# Reshaping a minibinder against a VOC family protein

A tryptophan, the only aromatic residue of the site, sits in a helix beside a patch of strands bearing both hydrophobic and charged side chains. This surface belongs to the target, a VOC family protein from Sphingomonadaceae, and its partner was an 86-residue minibinder. All structures were predicted and all binding outcomes inferred from them; nothing was measured.

Target sequence: MSSDEPPIGVTPILTVADSAAAAEFYKQAYGAIEVARMPANDGSRRIMHLRLVIGGSTLIVMDEFSDSASYGGGSVAPTDRNRTTVTLHLQVKDAASTWGAALDAGATIVVPMERQFWGELYGRVRDPSGHEWTIAQWMPD

Starting binder: GLEEVLEEVKKILEKYDFEIEFELISKDGKVLIVTFKKKGSKNKFSIDFNKKGNPKPLQIVFKSPDGSYEALKDLEEFEEKLEEYQ

Predicted starting complex, target first:
Amino acid sequence: MSSDEPPIGVTPILTVADSAAAAEFYKQAYGAIEVARMPANDGSRRIMHLRLVIGGSTLIVMDEFSDSASYGGGSVAPTDRNRTTVTLHLQVKDAASTWGAALDAGATIVVPMERQFWGELYGRVRDPSGHEWTIAQWMPD
Amino acid sequence: GLEEVLEEVKKILEKYDFEIEFELISKDGKVLIVTFKKKGSKNKFSIDFNKKGNPKPLQIVFKSPDGSYEALKDLEEFEEKLEEYQ
Repeated sequence: MSSDEPPIGVTPILTVADSAAAAEFYKQAYGAIEVARMPANDGSRRIMHLRLVIGGSTLIVMDEFSDSASYGGGSVAPTDRNRTTVTLHLQVKDAASTWGAALDAGATIVVPMERQFWGELYGRVRDPSGHEWTIAQWMPD
Repeated sequence: GLEEVLEEVKKILEKYDFEIEFELISKDGKVLIVTFKKKGSKNKFSIDFNKKGNPKPLQIVFKSPDGSYEALKDLEEFEEKLEEYQ
């Protein structure tokens, strides 16, 4: 089955220090399925494009290319001092189990998971690459 | 298991006049989440228990109504925290 045609719509691209390591985290924590991996054509071992599917949605991960105008014009991975301004919201059927898997895989707690007044079981983590995720499950009772 | 931890949490909460609003043990038995409040108050607390790999220690995270949180070593520290809110 061919997956060469990019999907219509919005697809996040996350810049990370090590796309292979990030992909392993997303596979372990979120059950991500890797569907493509394209190395940089610049003599380095960097990954220019790594495509994952999580719960039917597409996510792209790429290494830093701050030294190359060809790939992104200076995009950098988040750090403790330069936190991302984007949070990815992951809606799942079993947030408690996903939460445990994320922590096991090396995520750190930003907001501990608890049932919120609006009816969701909800928490927030920072993954080992520095990107932040809210993990939620609708539980209105 | 975390079922036994939950029963102990319930005993502690009753001792200090708190009531549970939400409790959940994950299907794989590795996560326990409890949200509670002091009777007569709108201030909500939570305490989360996460089992990390076998035989690693249980991770305990206590969250105060102001949104701050801290790791606790054991349930004795949990009781000490509840005493601070008496």

At each step, a script made one or two replacements in the running best, initially the starting binder.

## Step 1: I33V

Binder residue I33, on strand 2, rested against the target's M113 and L121. The binder was altered by I33V, and its predicted grip loosened. The variant could not be placed confidently on the target. Valine is one carbon smaller and may have underfilled this hydrophobic spot. I33 stayed.

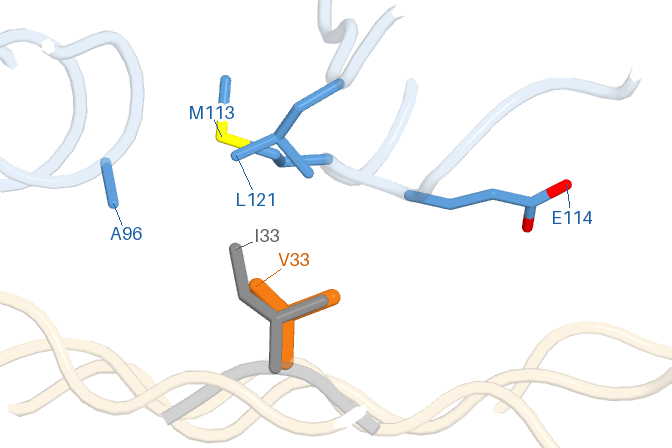
I33V near target A96, M113, E114 and L121, with the old side chain gray, the new one orange and target residues blue. Each close-up shows one of several predicted models, with close polar atoms joined by dashes; the text goes by what most predictions agree on, which may be fewer bonds.

## Step 2: I33T

The same isoleucine, lying against target M113 and L121, became threonine. I33T likely disfavored complex formation, and strongly. No reliable pose emerged. Threonine resembles valine in shape but carries a hydroxyl, probably costly to bury among nonpolar groups. The replacement was dropped.

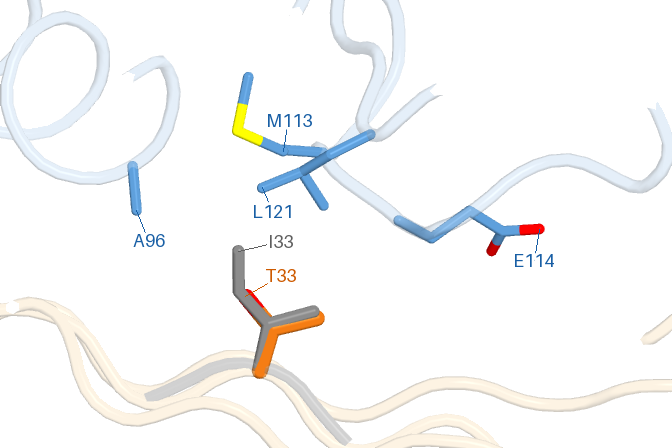
I33T laid onto the earlier design's pose, with target A96, M113, E114 and L121.

## Step 3: S26Y and V31T

The binder's S26, in a loop, and V31, on strand 2, both touched target A96. Given S26Y and V31T, the model expected greatly diminished binding. The complex had no dependable arrangement. Tyrosine may have crowded the target helix, or threonine may have spoiled a nonpolar contact, but their effects could not be separated. Neither was kept.

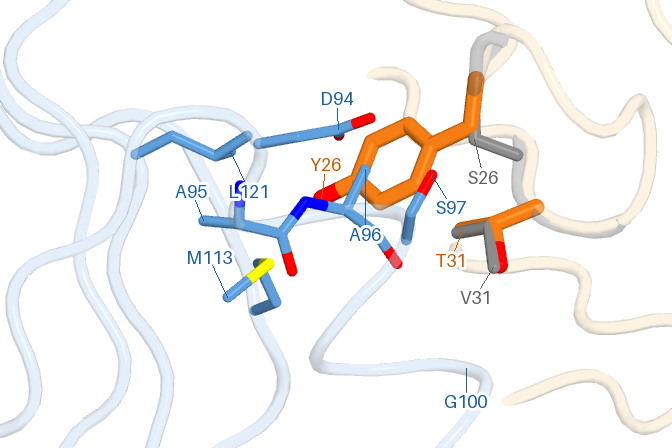
S26Y and V31T laid onto the earlier design's pose, with target residues including D94, A96, S97 and G100.

## Step 4: K30M

Binder loop residue K30 had no lasting contact with the target. The K30M variant was predicted to bind about as well as the running best. Methionine found no partner either, which may explain the tie, although binder L24 now met target M139 and binder K52 met target D104. K30 remained.

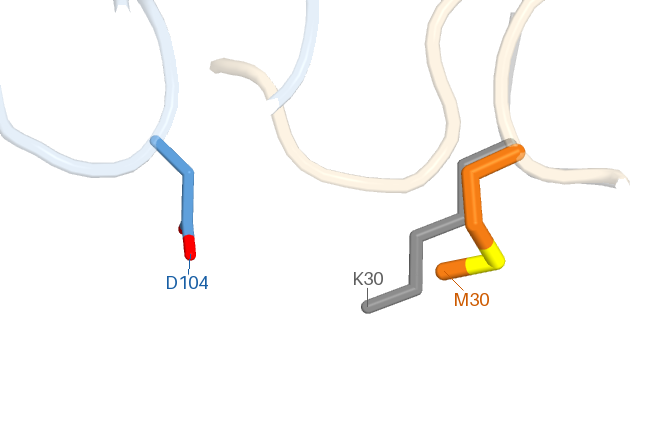
K30M with target D104.

## Step 5: D48M

On binder strand 3, D48 hydrogen-bonded to the backbone of target M113. Set against the running best, D48M came out better in the prediction. Methionine lay against the target's tryptophan, W99, while binder S26 touched target S97 and binder D28 hydrogen-bonded to it. Packing was lost between binder I33 and target L121, and between binder S46 and target E114.

A flexible nonpolar chain plausibly suited this neighborhood better than a carboxylate, which is expensive to strip of water. D48M was carried forward.

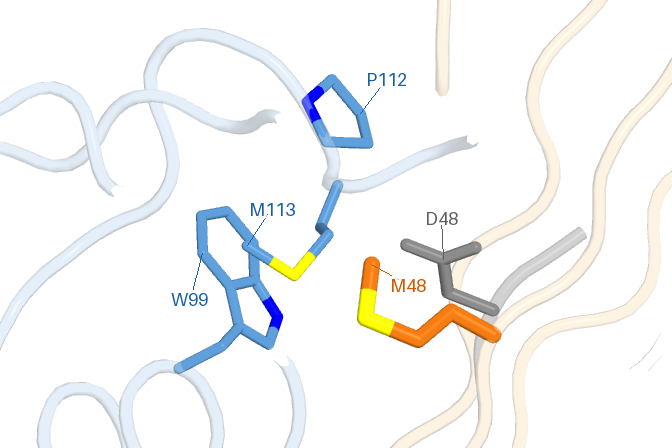
D48M with target W99, P112 and M113.

## Step 6: K63E

K63, on binder strand 4, lay along target P112 and E114, forming a salt bridge with the latter. Scoring K63E suggested poorer binding. Glutamate still touched P112 but brought a negative charge close to E114, which also lost its hydrogen bond from binder S46. Attraction had probably turned into repulsion. K63 stayed.

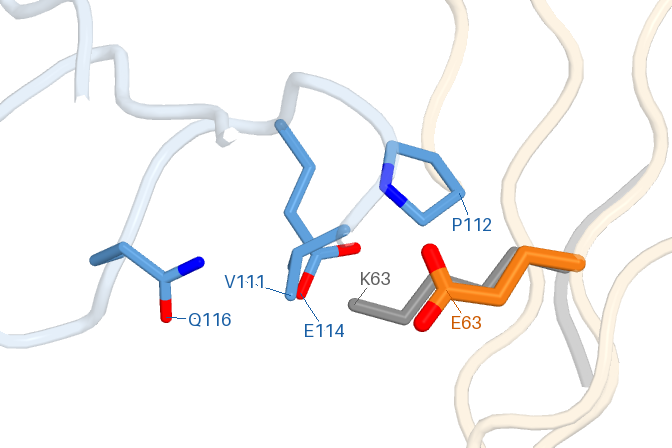
K63E with target V111, P112, E114 and Q116.

## Step 7: V61L and K63Y

Binder V61 only grazed target I109 and P112, while its strand neighbor K63 touched P112 and paired with E114. V61L and K63Y altered the binder together, and its modelled grip weakened.

Leucine settled against P112, and tyrosine contacted P112 and hydrogen-bonded to E114, but the salt bridge and binder S46's bond were gone. Binder K27 and D28 gained hydrogen bonds to target K93 and D94, respectively, though this put two aspartates close together. Losing the charge pair may have outweighed the gains, but neither replacement was tested alone. Both were dropped.

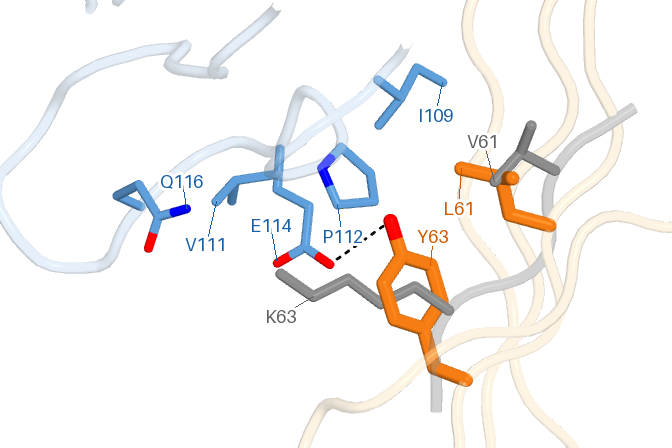
V61L and K63Y with target I109, V111, P112, E114 and Q116.

## Step 8: I33V

With M48 in place, binder I33 leaned only on target M113. In this setting, I33V likely disfavored complex formation again. Valine still reached M113, so the penalty probably reflected a looser fit: a contact can survive while filling space less well. Isoleucine was retained.

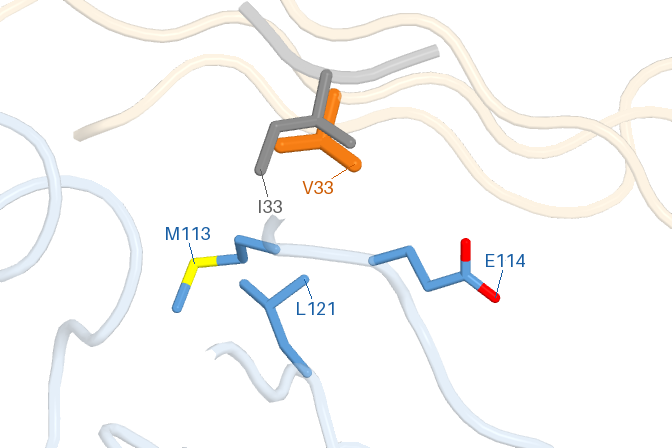
I33V with target M113, E114 and L121.

## Step 9: V31Y

Binder V31 sat against A96 of the target helix. Given V31Y, the model expected much weaker binding. Tyrosine touched target W99 and L103 and hydrogen-bonded to W99. These contacts did not explain the result, though the ring may have been too bulky for the space. V31 stayed.

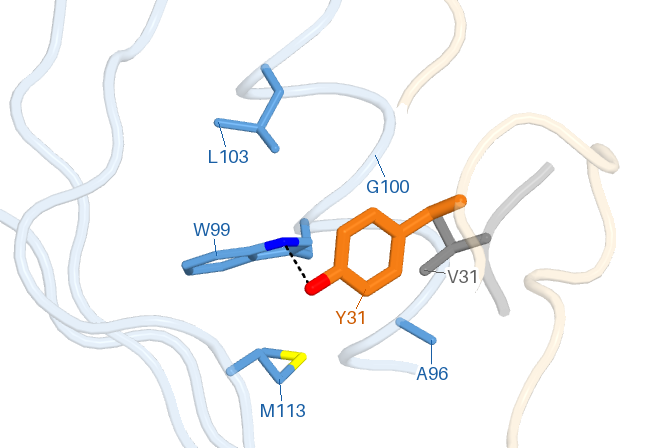
V31Y with target A96, W99, G100, L103 and M113.

## Step 10: F22V

F22, on binder strand 1, spanned target R115, L121 and M139. The F22V variant was predicted to bind worse. Valine reached only R115, and binder M48 lost touch with target W99. The broad ring apparently covered a patch that a short branched chain could not, and it was kept.

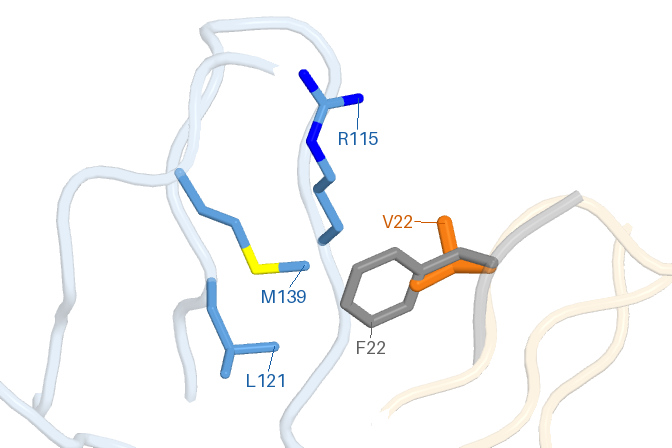
F22V with target R115, L121 and M139.

## Step 11: K30R and Y69F

Binder K30 still lacked a steady partner. Y69, on binder strand 5, touched target I109 and P112 and hydrogen-bonded to the I109 backbone. Compared with the running best, K30R with Y69F gave better computed binding.

Arginine formed a salt bridge with target D104. Phenylalanine gave up the hydrogen bond but contacted target V110 as well as I109 and P112, while binder M48 left target W99. Either the charge pair or the wider nonpolar contact could have helped; this step alone could not say which. Both replacements were carried forward.

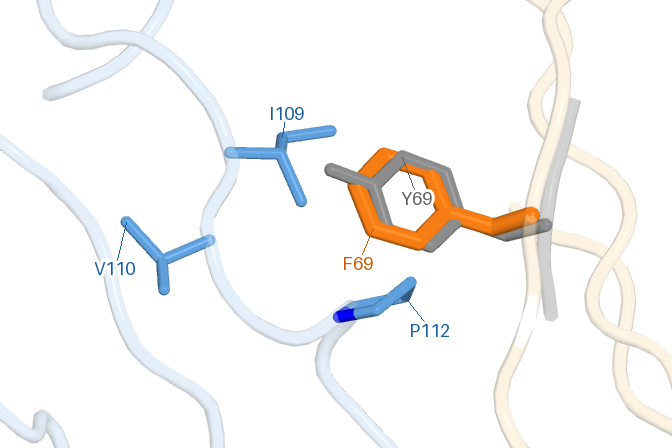
Y69F with target I109, V110 and P112.

## Step 12: R30K

Binder R30, paired with target D104, was returned to lysine. Scoring R30K suggested essentially unchanged binding. The salt bridge vanished, and binder M48 regained target W99. Because this variant kept F69 without the arginine, it pointed to Y69F as the main source of the preceding gain. The running best retained R30.

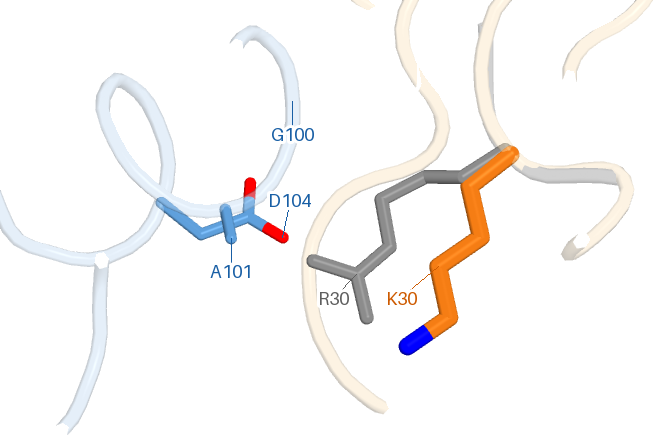
R30K with target G100, A101 and D104.

## Step 13: T35N

T35, on binder strand 2, just brushed target E114 and R115. The binder was altered by T35N, and its predicted grip tightened. Asparagine hydrogen-bonded to the R115 backbone, probably because its amide reached farther than threonine's hydroxyl. T35N joined the running best.

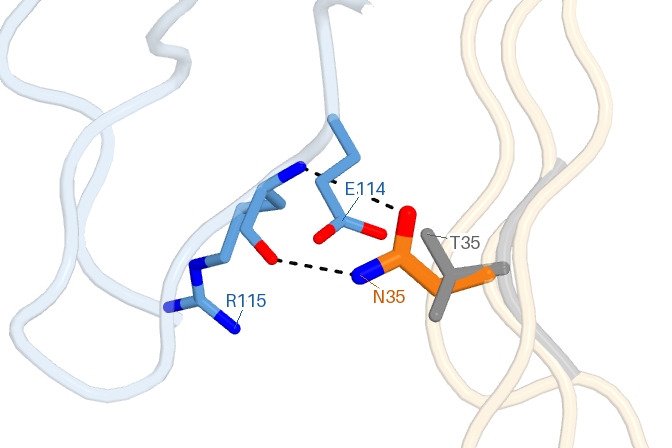
T35N with target E114 and R115.

## Step 14: E83K

E83, on binder helix 2, made no persistent target contact. E83K likely left complex formation unaffected. Lysine made none either, so the charge reversal was presumably too remote to matter. It was not adopted.

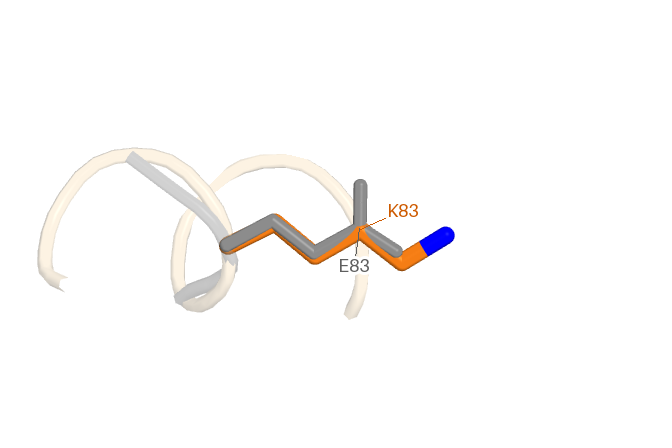
E83K, with no target residue close enough to be drawn.

## Step 15: V61I

Binder V61 by now rested on target I109 and P112. Given V61I, the model expected about the same binding. Isoleucine touched the same pair, suggesting that an extra carbon fitted but added little. V61 remained.

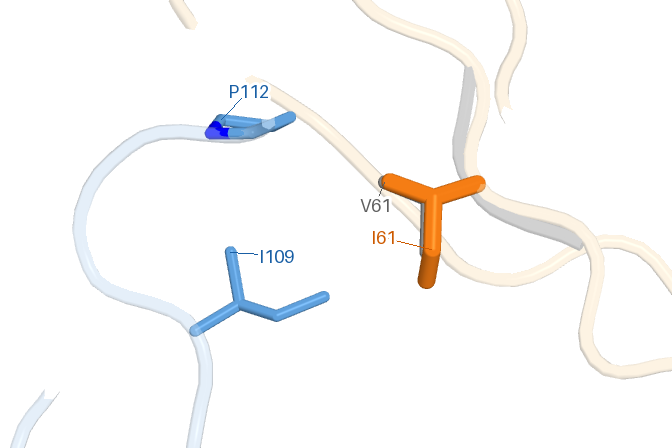
V61I with target I109 and P112.

## Step 16: K63M

Binder K63 still lay against target P112 and E114, with its salt bridge intact. The K63M variant bound worse in the prediction. Methionine preserved both packing contacts but could not form the bridge. Since it resembles an uncharged lysine, this was the clearest sign that the positive charge mattered, consistent with the glutamate and tyrosine variants. K63 was kept.

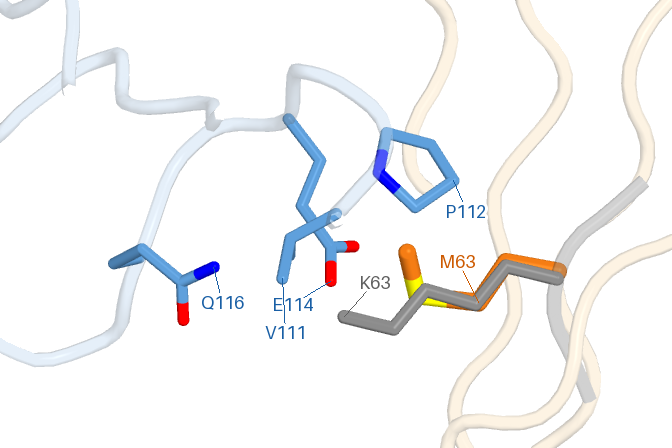
K63M with target V111, P112, E114 and Q116.

## The resulting design

The overall best came from step 13 and carried K30R, T35N, D48M and Y69F. It was predicted to bind far better than the start, with a confidently modelled interface.

Final binder: GLEEVLEEVKKILEKYDFEIEFELISKDGRVLIVNFKKKGSKNKFSIMFNKKGNPKPLQIVFKSPDGSFEALKDLEEFEEKLEEYQ

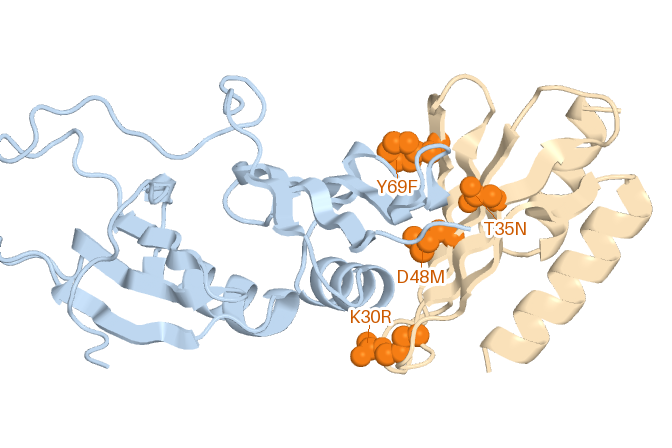
The whole final complex, with the target pale blue, the binder pale orange and side chains that differ from the start as orange spheres.

## What this target wants from a binder

The predictions favored well-fitted nonpolar side chains over the target's strands: phenylalanine at binder position 22 against R115, L121 and M139, isoleucine at 33 against M113 and L121, valine or isoleucine at 61 against I109 and P112, and phenylalanine at 69 reaching V110 as well. Methionine was preferred to aspartate at binder position 48, although its contact with target W99 did not persist in the final design.

Among polar groups, they favored lysine at binder position 63 beside target E114, and asparagine at 35 bonding to the backbone of target R115. The salt bridge from binder position 30 appeared optional.

They disfavored shrinking binder positions 22 or 33, making 33 polar, removing or reversing the charge at 63, placing tyrosine at 31, and combining S26Y with V31T. An added hydrogen bond or salt bridge did not by itself guarantee better predicted binding.